# Fitting a nanobody to Methylobacterium nitrate reductase

The surface covered by this nanobody lay across two helices and their neighboring loops in a Methylobacterium nitrate reductase sequence, possibly a single domain of the protein. Leucines, alanines and a cysteine formed a nonpolar patch with charged residues around it. All structures and outcomes here were computed, with each change judged from a predicted interface and nothing measured.

Target: MFHSLKALRARANAQAASRKDLTERTRRILALAEEDALSVNEIACADPGCPDVETVILLMLAGRPTRAVKIAKPMETVTEADILEAACGTEPR

Starting nanobody: QLQLVESGGGLVQAGGSMRLSCAASRNIIKYYVGWHRQAPGKQRELVAKIRSDVTIYADSVKGRFTISRDNTKNTVYLQMNSLKVEDTAVYYCAAGTLYSDDTYWGQGTQVTVSS

A model of the two together, with the target as the first chain:
Amino acid sequence: MFHSLKALRARANAQAASRKDLTERTRRILALAEEDALSVNEIACADPGCPDVETVILLMLAGRPTRAVKIAKPMETVTEADILEAACGTEPR
Amino acid sequence: QLQLVESGGGLVQAGGSMRLSCAASRNIIKYYVGWHRQAPGKQRELVAKIRSDVTIYADSVKGRFTISRDNTKNTVYLQMNSLKVEDTAVYYCAAGTLYSDDTYWGQGTQVTVSS
């Protein structure tokens, strides 16, 4: 179960790169304004059939309540279609 | 406020093709736009949705239907191929944004697939 320090750094760098890439793609796909904020994180997923982690995008749109967009995939595997489906998938109530 | 008008529906034989159009009253670049359908006695269901160049499809239509948009004409299309009798429904165009709970709907266009 031991990892070299080099392996741990590579994993952290890959995680940071994935977060940055997904943040930029999400801003582009959703056409977020400059004043809008978002946060991209991986969290543990305990549901049956769920992978070990899932991606959560918090959308902090000006004038709107903060919204959590959940995608049952690690960040590195999230596609643009996943973002569209999760963020723009349900009709307003 | 956005107005949407569907066109292109009608009667078609199973296995045939048809293209629906959804004309918007103004620029739709900031909207996600989708096609929904409602068969008699069923709830309205999503068929396809597009935002920019990203698309999603219901499993029942993947590989047979293609959604596209032409921003210069403020129009979204649904190309329907290999049509089946179960595709018979009223097809609605809908649009929304992340910044409002409002969804704009067209009046619908009937698609009838005969065997």

Numbering is sequential along each chain, without an antibody scheme, and residues belong to the binder unless labeled as the target's. All three binding loops, CDR1 to CDR3, touched the target. Each trial modified the working design, the best found up to that point, and was compared with it.

## The nonpolar patch and its margins

Trial 1 changed Tyr32 to Trp, Leu98 to Pro and Asp102 to Pro, and predicted affinity decreased sharply. Tyr32 in CDR1 had rested against target Cys88 and Leu98 in CDR3 against target Leu30, while Asp102 had no stable partner. The variant could not be placed reliably. The larger ring may have crowded the interface, or the prolines may have distorted CDR3.

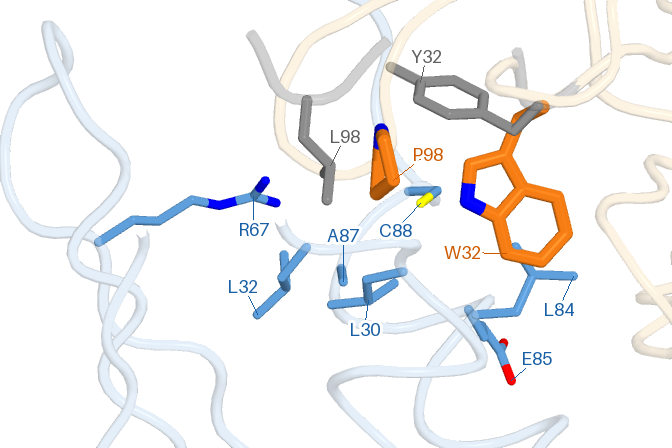
Leu98 to Pro and Tyr32 to Trp are overlaid on the earlier pose, with old side chains gray, new ones orange and target residues, including Leu30 and Cys88, blue. Dashes in these pictures mark polar contacts in a single prediction; some don't hold up in repeat predictions, and the text doesn't count them.

Trial 2, Val54 to Tyr with Thr103 to Trp, was predicted to bind worse. Val54 in CDR2 had fitted against target Glu80 and Leu84, and Thr103 in CDR3 had grazed target Glu91. The new binding geometry was uncertain, so excess bulk was only a possible cause.

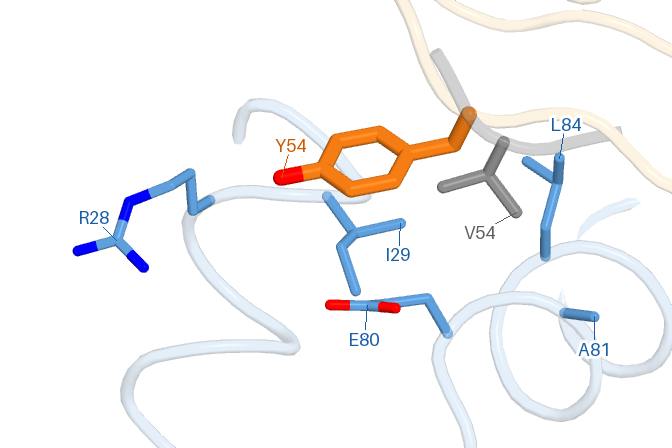
Val54 to Tyr is shown beside target Ile29, Glu80 and Leu84.

Trial 3 changed Asp102 to Ala and Thr103 to Tyr, leaving predicted affinity about the same. Position 102 still lacked a partner, Tyr103 reached target Pro92, and binder Asp53 gained a salt bridge to target Arg28. These added contacts brought no evident benefit, and the starting sequence was retained.

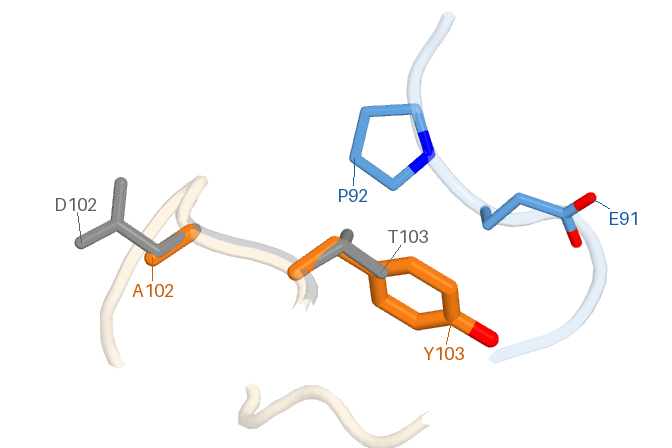
Thr103 to Tyr and Asp102 to Ala appear with target Glu91 and Pro92.

In trial 4, Ser52 to Arg with Ser100 to Lys was expected to hurt greatly. The serines, in CDR2 and CDR3, had lightly touched target Ile29 and Arg64, respectively. No dependable complex emerged, though repulsion between the new positive charges and target Arg28 and Arg64 was plausible.

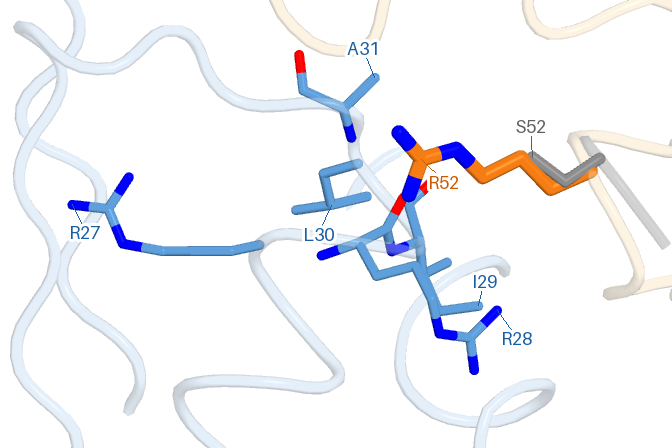
Ser52 to Arg is overlaid on the earlier pose near target Arg28 and Ile29.

## CDR3 and the target's loops

Trial 5 combined Tyr32 to Leu with Tyr99 to Ala, and predicted affinity was much lower. Tyr99 had lain against target Leu61 and hydrogen-bonded to target Asp36. Alanine lacks both the reach and the hydroxyl for that role, but the ring against target Cys88 was also gone, so neither loss alone could be blamed. The variant's placement was unresolved.

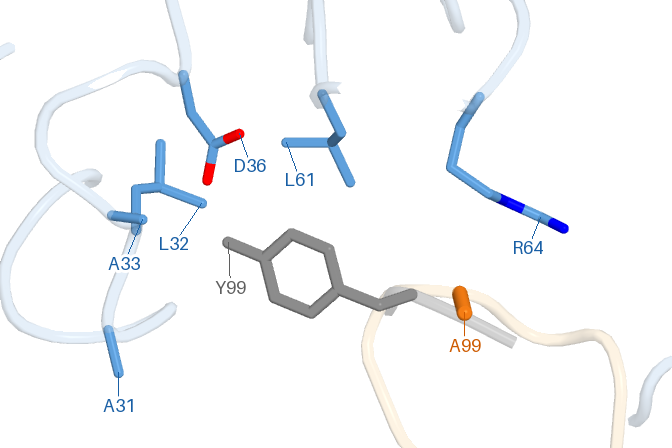
Tyr99 to Ala is overlaid on the earlier pose near target Asp36 and Leu61.

Trial 6, Tyr99 to Pro with Asp101 to Ser, was predicted to bind far worse. It removed both the tyrosine that met target Asp36 and the negative charge that paired with target Arg64. No reliable arrangement remained, suggesting that this stretch of CDR3 helped anchor the nanobody.

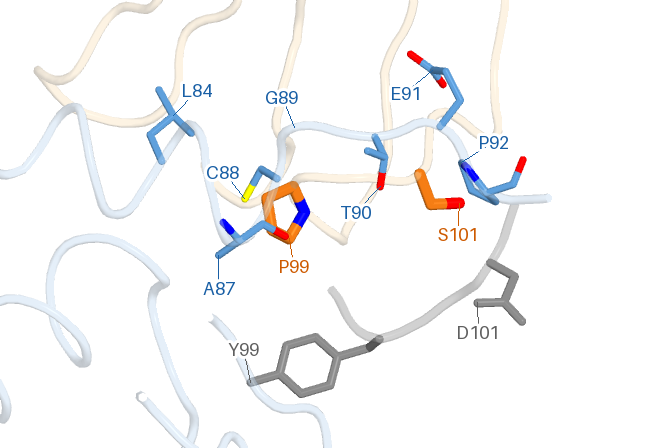
Tyr99 to Pro and Asp101 to Ser are overlaid on the earlier pose, with target Leu84 and Ala87 through Pro92.

Trial 7 changed Thr55 to Ser and Thr103 to Val, and predicted affinity increased. Position 55 in CDR2 stayed marginal, still brushing target Leu84. Val103 settled against target Thr90, and the salt bridge from Asp53 to target Arg28 appeared again. Exchanging threonine's hydroxyl for a methyl may have improved packing at 103, although that substitution was not tested alone. Both entered the working design.

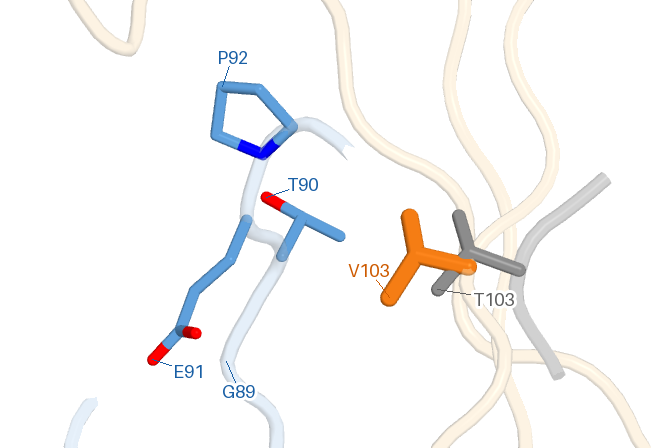
Thr103 to Val is shown beside target Thr90, Glu91 and Pro92.

In trial 8, Tyr32 to Arg with Leu98 to Ile lowered predicted affinity steeply. Tyr32 had by then spread along target Cys88, Gly89 and Thr90, hydrogen-bonding to the glycine's backbone, while Leu98 still met target Leu30. The new contacts were uncertain. Arginine may have replaced the flat ring poorly, or isoleucine's branch near the backbone may have fitted badly.

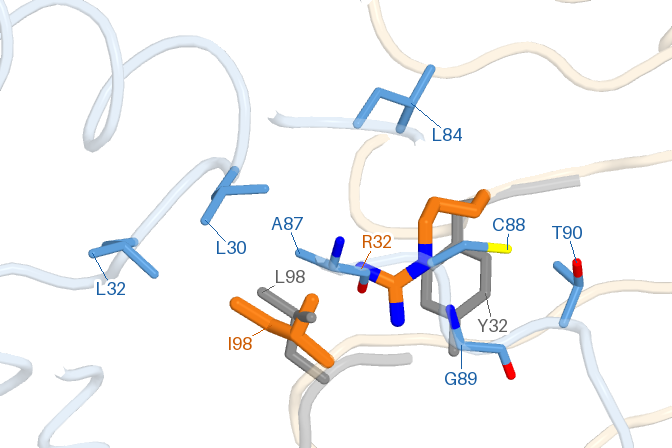
Leu98 to Ile and Tyr32 to Arg appear with target Leu30, Cys88 and Gly89.

## CDR2 and the target's helices

Trial 9 changed Arg51 to Ile, Ser55 to Thr and Leu98 to Tyr, a combination expected to hurt severely. Arg51 had hydrogen-bonded to the backbone of target Ile29 and Leu30 and leaned on target Leu84. Isoleucine's side chain cannot make those bonds, and tyrosine needed more room beside target Leu30. Without a trustworthy structure or separate tests, the cause stayed open.

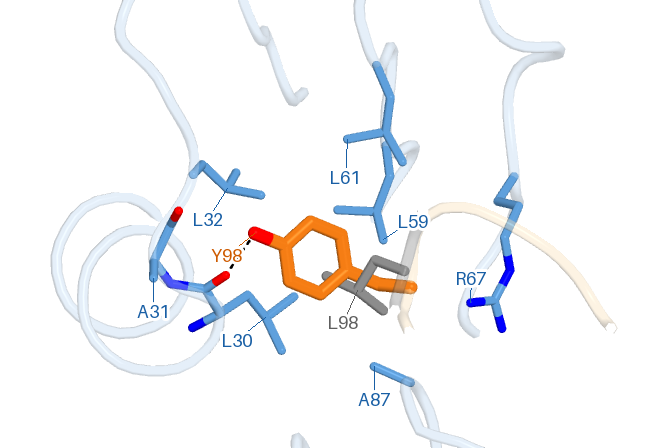
Leu98 to Tyr is shown among target Leu30, Leu61 and Ala87.

Trial 10, Lys30 to Arg, Ser52 to Thr and Ile56 to Val, was predicted to bind better. Thr52 hydrogen-bonded to the backbone of target Ile29, which serine had only skimmed. The smaller Val56 kept isoleucine's contacts with target Ala81, Leu84 and Glu85, and position 30 in CDR1 remained without a steady partner. A closer CDR2 fit was a reasonable inference, and all three substitutions were carried forward.

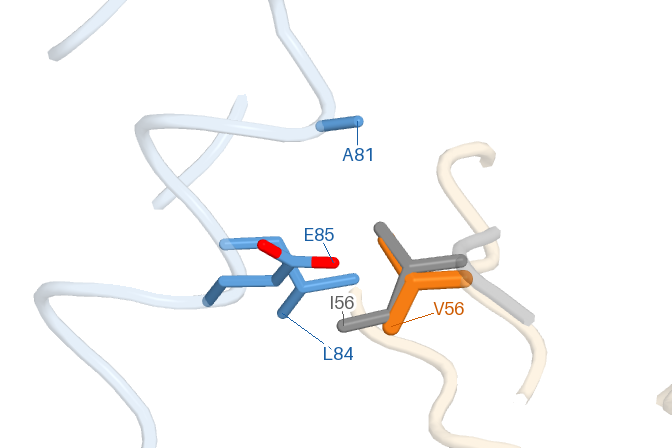
Ile56 to Val is shown against target Ala81, Leu84 and Glu85.

Trial 11 changed Thr52 to Pro and Asp53 to Pro, and predicted affinity decreased. The hydrogen bond to target Ile29 and the salt bridge to target Arg28 disappeared, as did a contact between framework Ala94 and target Thr90. Proline offers neither a hydrogen-bond donor nor a charge, which probably made it unsuitable for this polar turn.

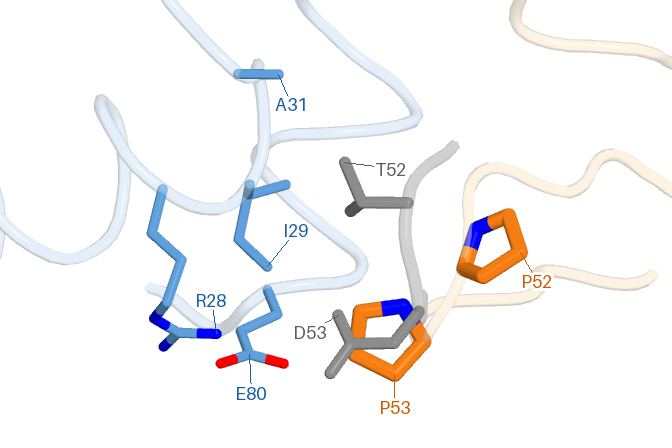
Thr52 to Pro and Asp53 to Pro appear with target Arg28 and Ile29.

Trial 12, Tyr32 to Arg with Val54 to Phe, was predicted to bind much worse. Val54 had nestled among target Ile29, Glu80 and Leu84, possibly too tight a space for a ring. Losing Tyr32 from target Cys88 through Thr90 could equally explain why no convincing complex formed.

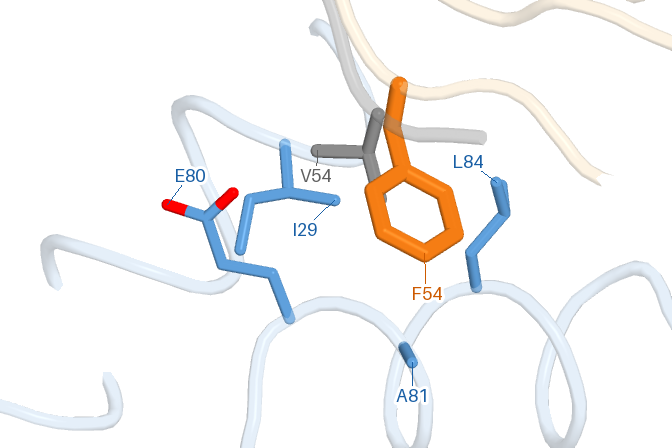
Val54 to Phe is shown among target Ile29, Glu80 and Leu84.

Trial 13 returned Thr52 to Ser, Val56 to Ile and Val103 to Thr, and predicted affinity was lower. Positions 52 and 56 kept their contacts, so the bond to target Ile29 did not require threonine. Position 103 left target Thr90, and Tyr32 lost its hold on target Gly89 and Thr90. Looser packing along that loop may have contributed, as may the approach of Asp53 to the similarly charged target Glu80.

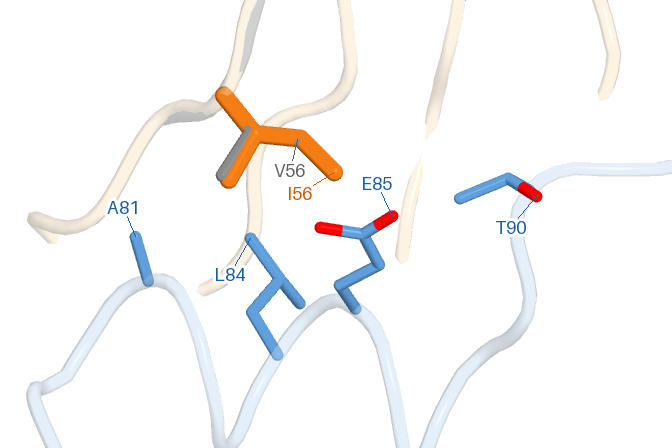
Val56 to Ile is shown against target Ala81, Leu84 and Glu85.

In trial 14, Arg51 to Leu with Gly96 to Ala was expected to help. Leu51 gave up arginine's hydrogen bond to the backbone of target Leu30 and lay against target Ile29, Leu30 and Leu84, a natural setting for a hydrophobic side chain. Ala96 made no lasting contact but may have stiffened CDR3. Elsewhere, Arg30 reached target Ala33 and Thr52 reached target Ala31, while framework His36 released target Thr90. Both substitutions joined the working design.

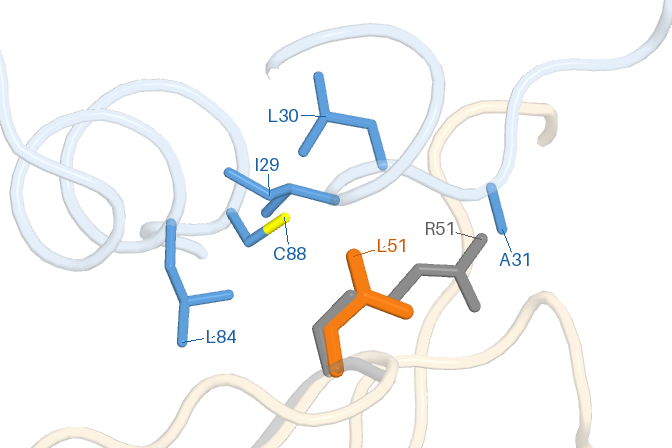
Arg51 to Leu is shown among target Ile29, Leu30 and Leu84.

## The charged rim and the center

Trial 15 changed Ile29 to Asp, Thr52 to Asn and Tyr99 to Arg, and predicted affinity fell. Binder position 29 in CDR1 lost its faint touch on target Ala31, and Asn52 kept the bond to target Ile29 without threonine's packing. Arg99 formed a salt bridge with target Asp36 but lost tyrosine's contacts with target Ala33 and Leu61. The new charge pair apparently did not make up for these losses.

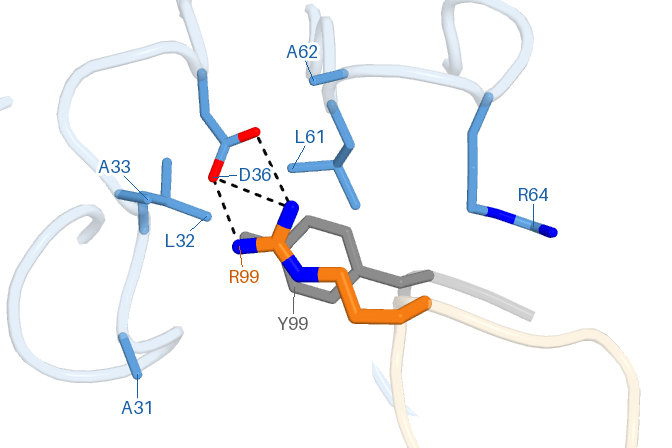
Tyr99 to Arg is shown beside target Ala33, Asp36 and Leu61.

Trial 16, Thr52 to Arg with Ser100 to Asp, was predicted to bind worse. Arg52 still touched target Ile29 and Ala31, but its hydrogen bond moved to the backbone of target Arg28, and the two positive charges lay close together. Asp100 remained peripheral. Repulsion at position 52 would also fit trial 4, though neither trial isolated it.

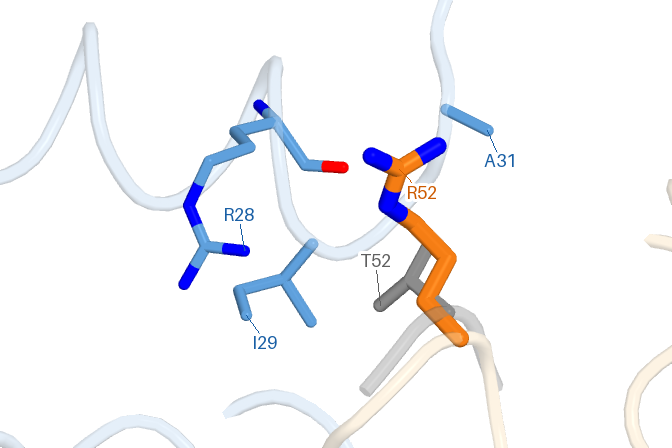
Thr52 to Arg is shown beside target Arg28, Ile29 and Ala31.

Trial 17 changed Tyr32 to Met and Leu98 to Tyr, and predicted affinity was far lower. Met32 retained target Cys88 but lost target Thr90. Tyr98 kept target Leu30, exchanged target Leu61 for target Ala87 and Cys88, and bonded through its backbone to target Arg64. Lys49 in CDR2 lost its hydrogen bond to the backbone of target Cys88, suggesting that the pair had disturbed the center of the interface.

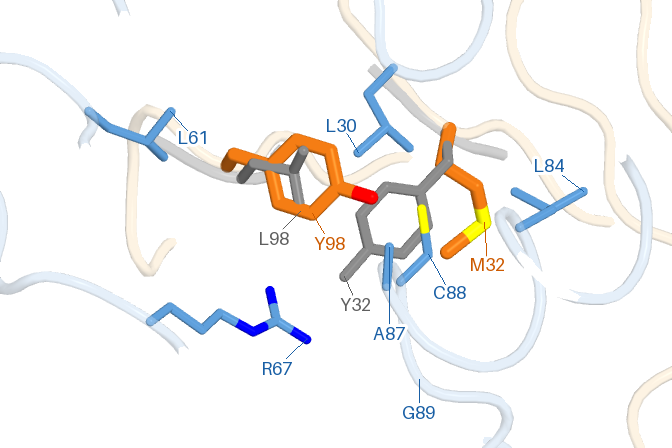
Leu98 to Tyr and Tyr32 to Met appear with target Leu30, Leu61 and Cys88.

## The whole interface

The best design came from trial 14. It carried Lys30 to Arg, Arg51 to Leu, Ser52 to Thr, Thr55 to Ser, Ile56 to Val, Gly96 to Ala and Thr103 to Val. It was predicted to bind far better than the starting nanobody, although confidence in its modeled interface was moderate.

Final nanobody: QLQLVESGGGLVQAGGSMRLSCAASRNIIRYYVGWHRQAPGKQRELVAKILTDVSVYADSVKGRFTISRDNTKNTVYLQMNSLKVEDTAVYYCAAATLYSDDVYWGQGTQVTVSS

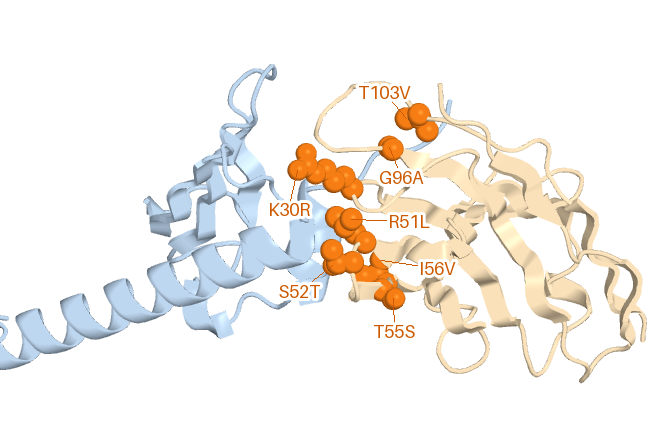
The final complex is shown with the target pale blue, the binder pale orange and the side chains that differ from the start as orange spheres.

Because substitutions always came in groups, the preferences of single positions remained inferences. The predictions favored aliphatic side chains on the target's helices: Leu51, Val54 and Val56 around target Leu84, and Leu98 against target Leu30. They favored keeping Tyr32 beside target Cys88 and Thr90, and Tyr99 where it could both cover target Leu61 and hydrogen-bond to target Asp36. Valine was also preferred at 103. Around this core, Lys49 and Thr52 bonded to the target's backbone, while Asp53 and Asp101 paired with target Arg28 and Arg64.

The predictions disfavored combinations that put proline in the binding loops, aromatic rings at 54 or 98, or arginine at 52, along with every tested combination that replaced Tyr32, Leu98 or Tyr99. Overall, they favored a closely fitted hydrophobic center, flanked by tyrosines and edged with acidic residues facing the target's arginines.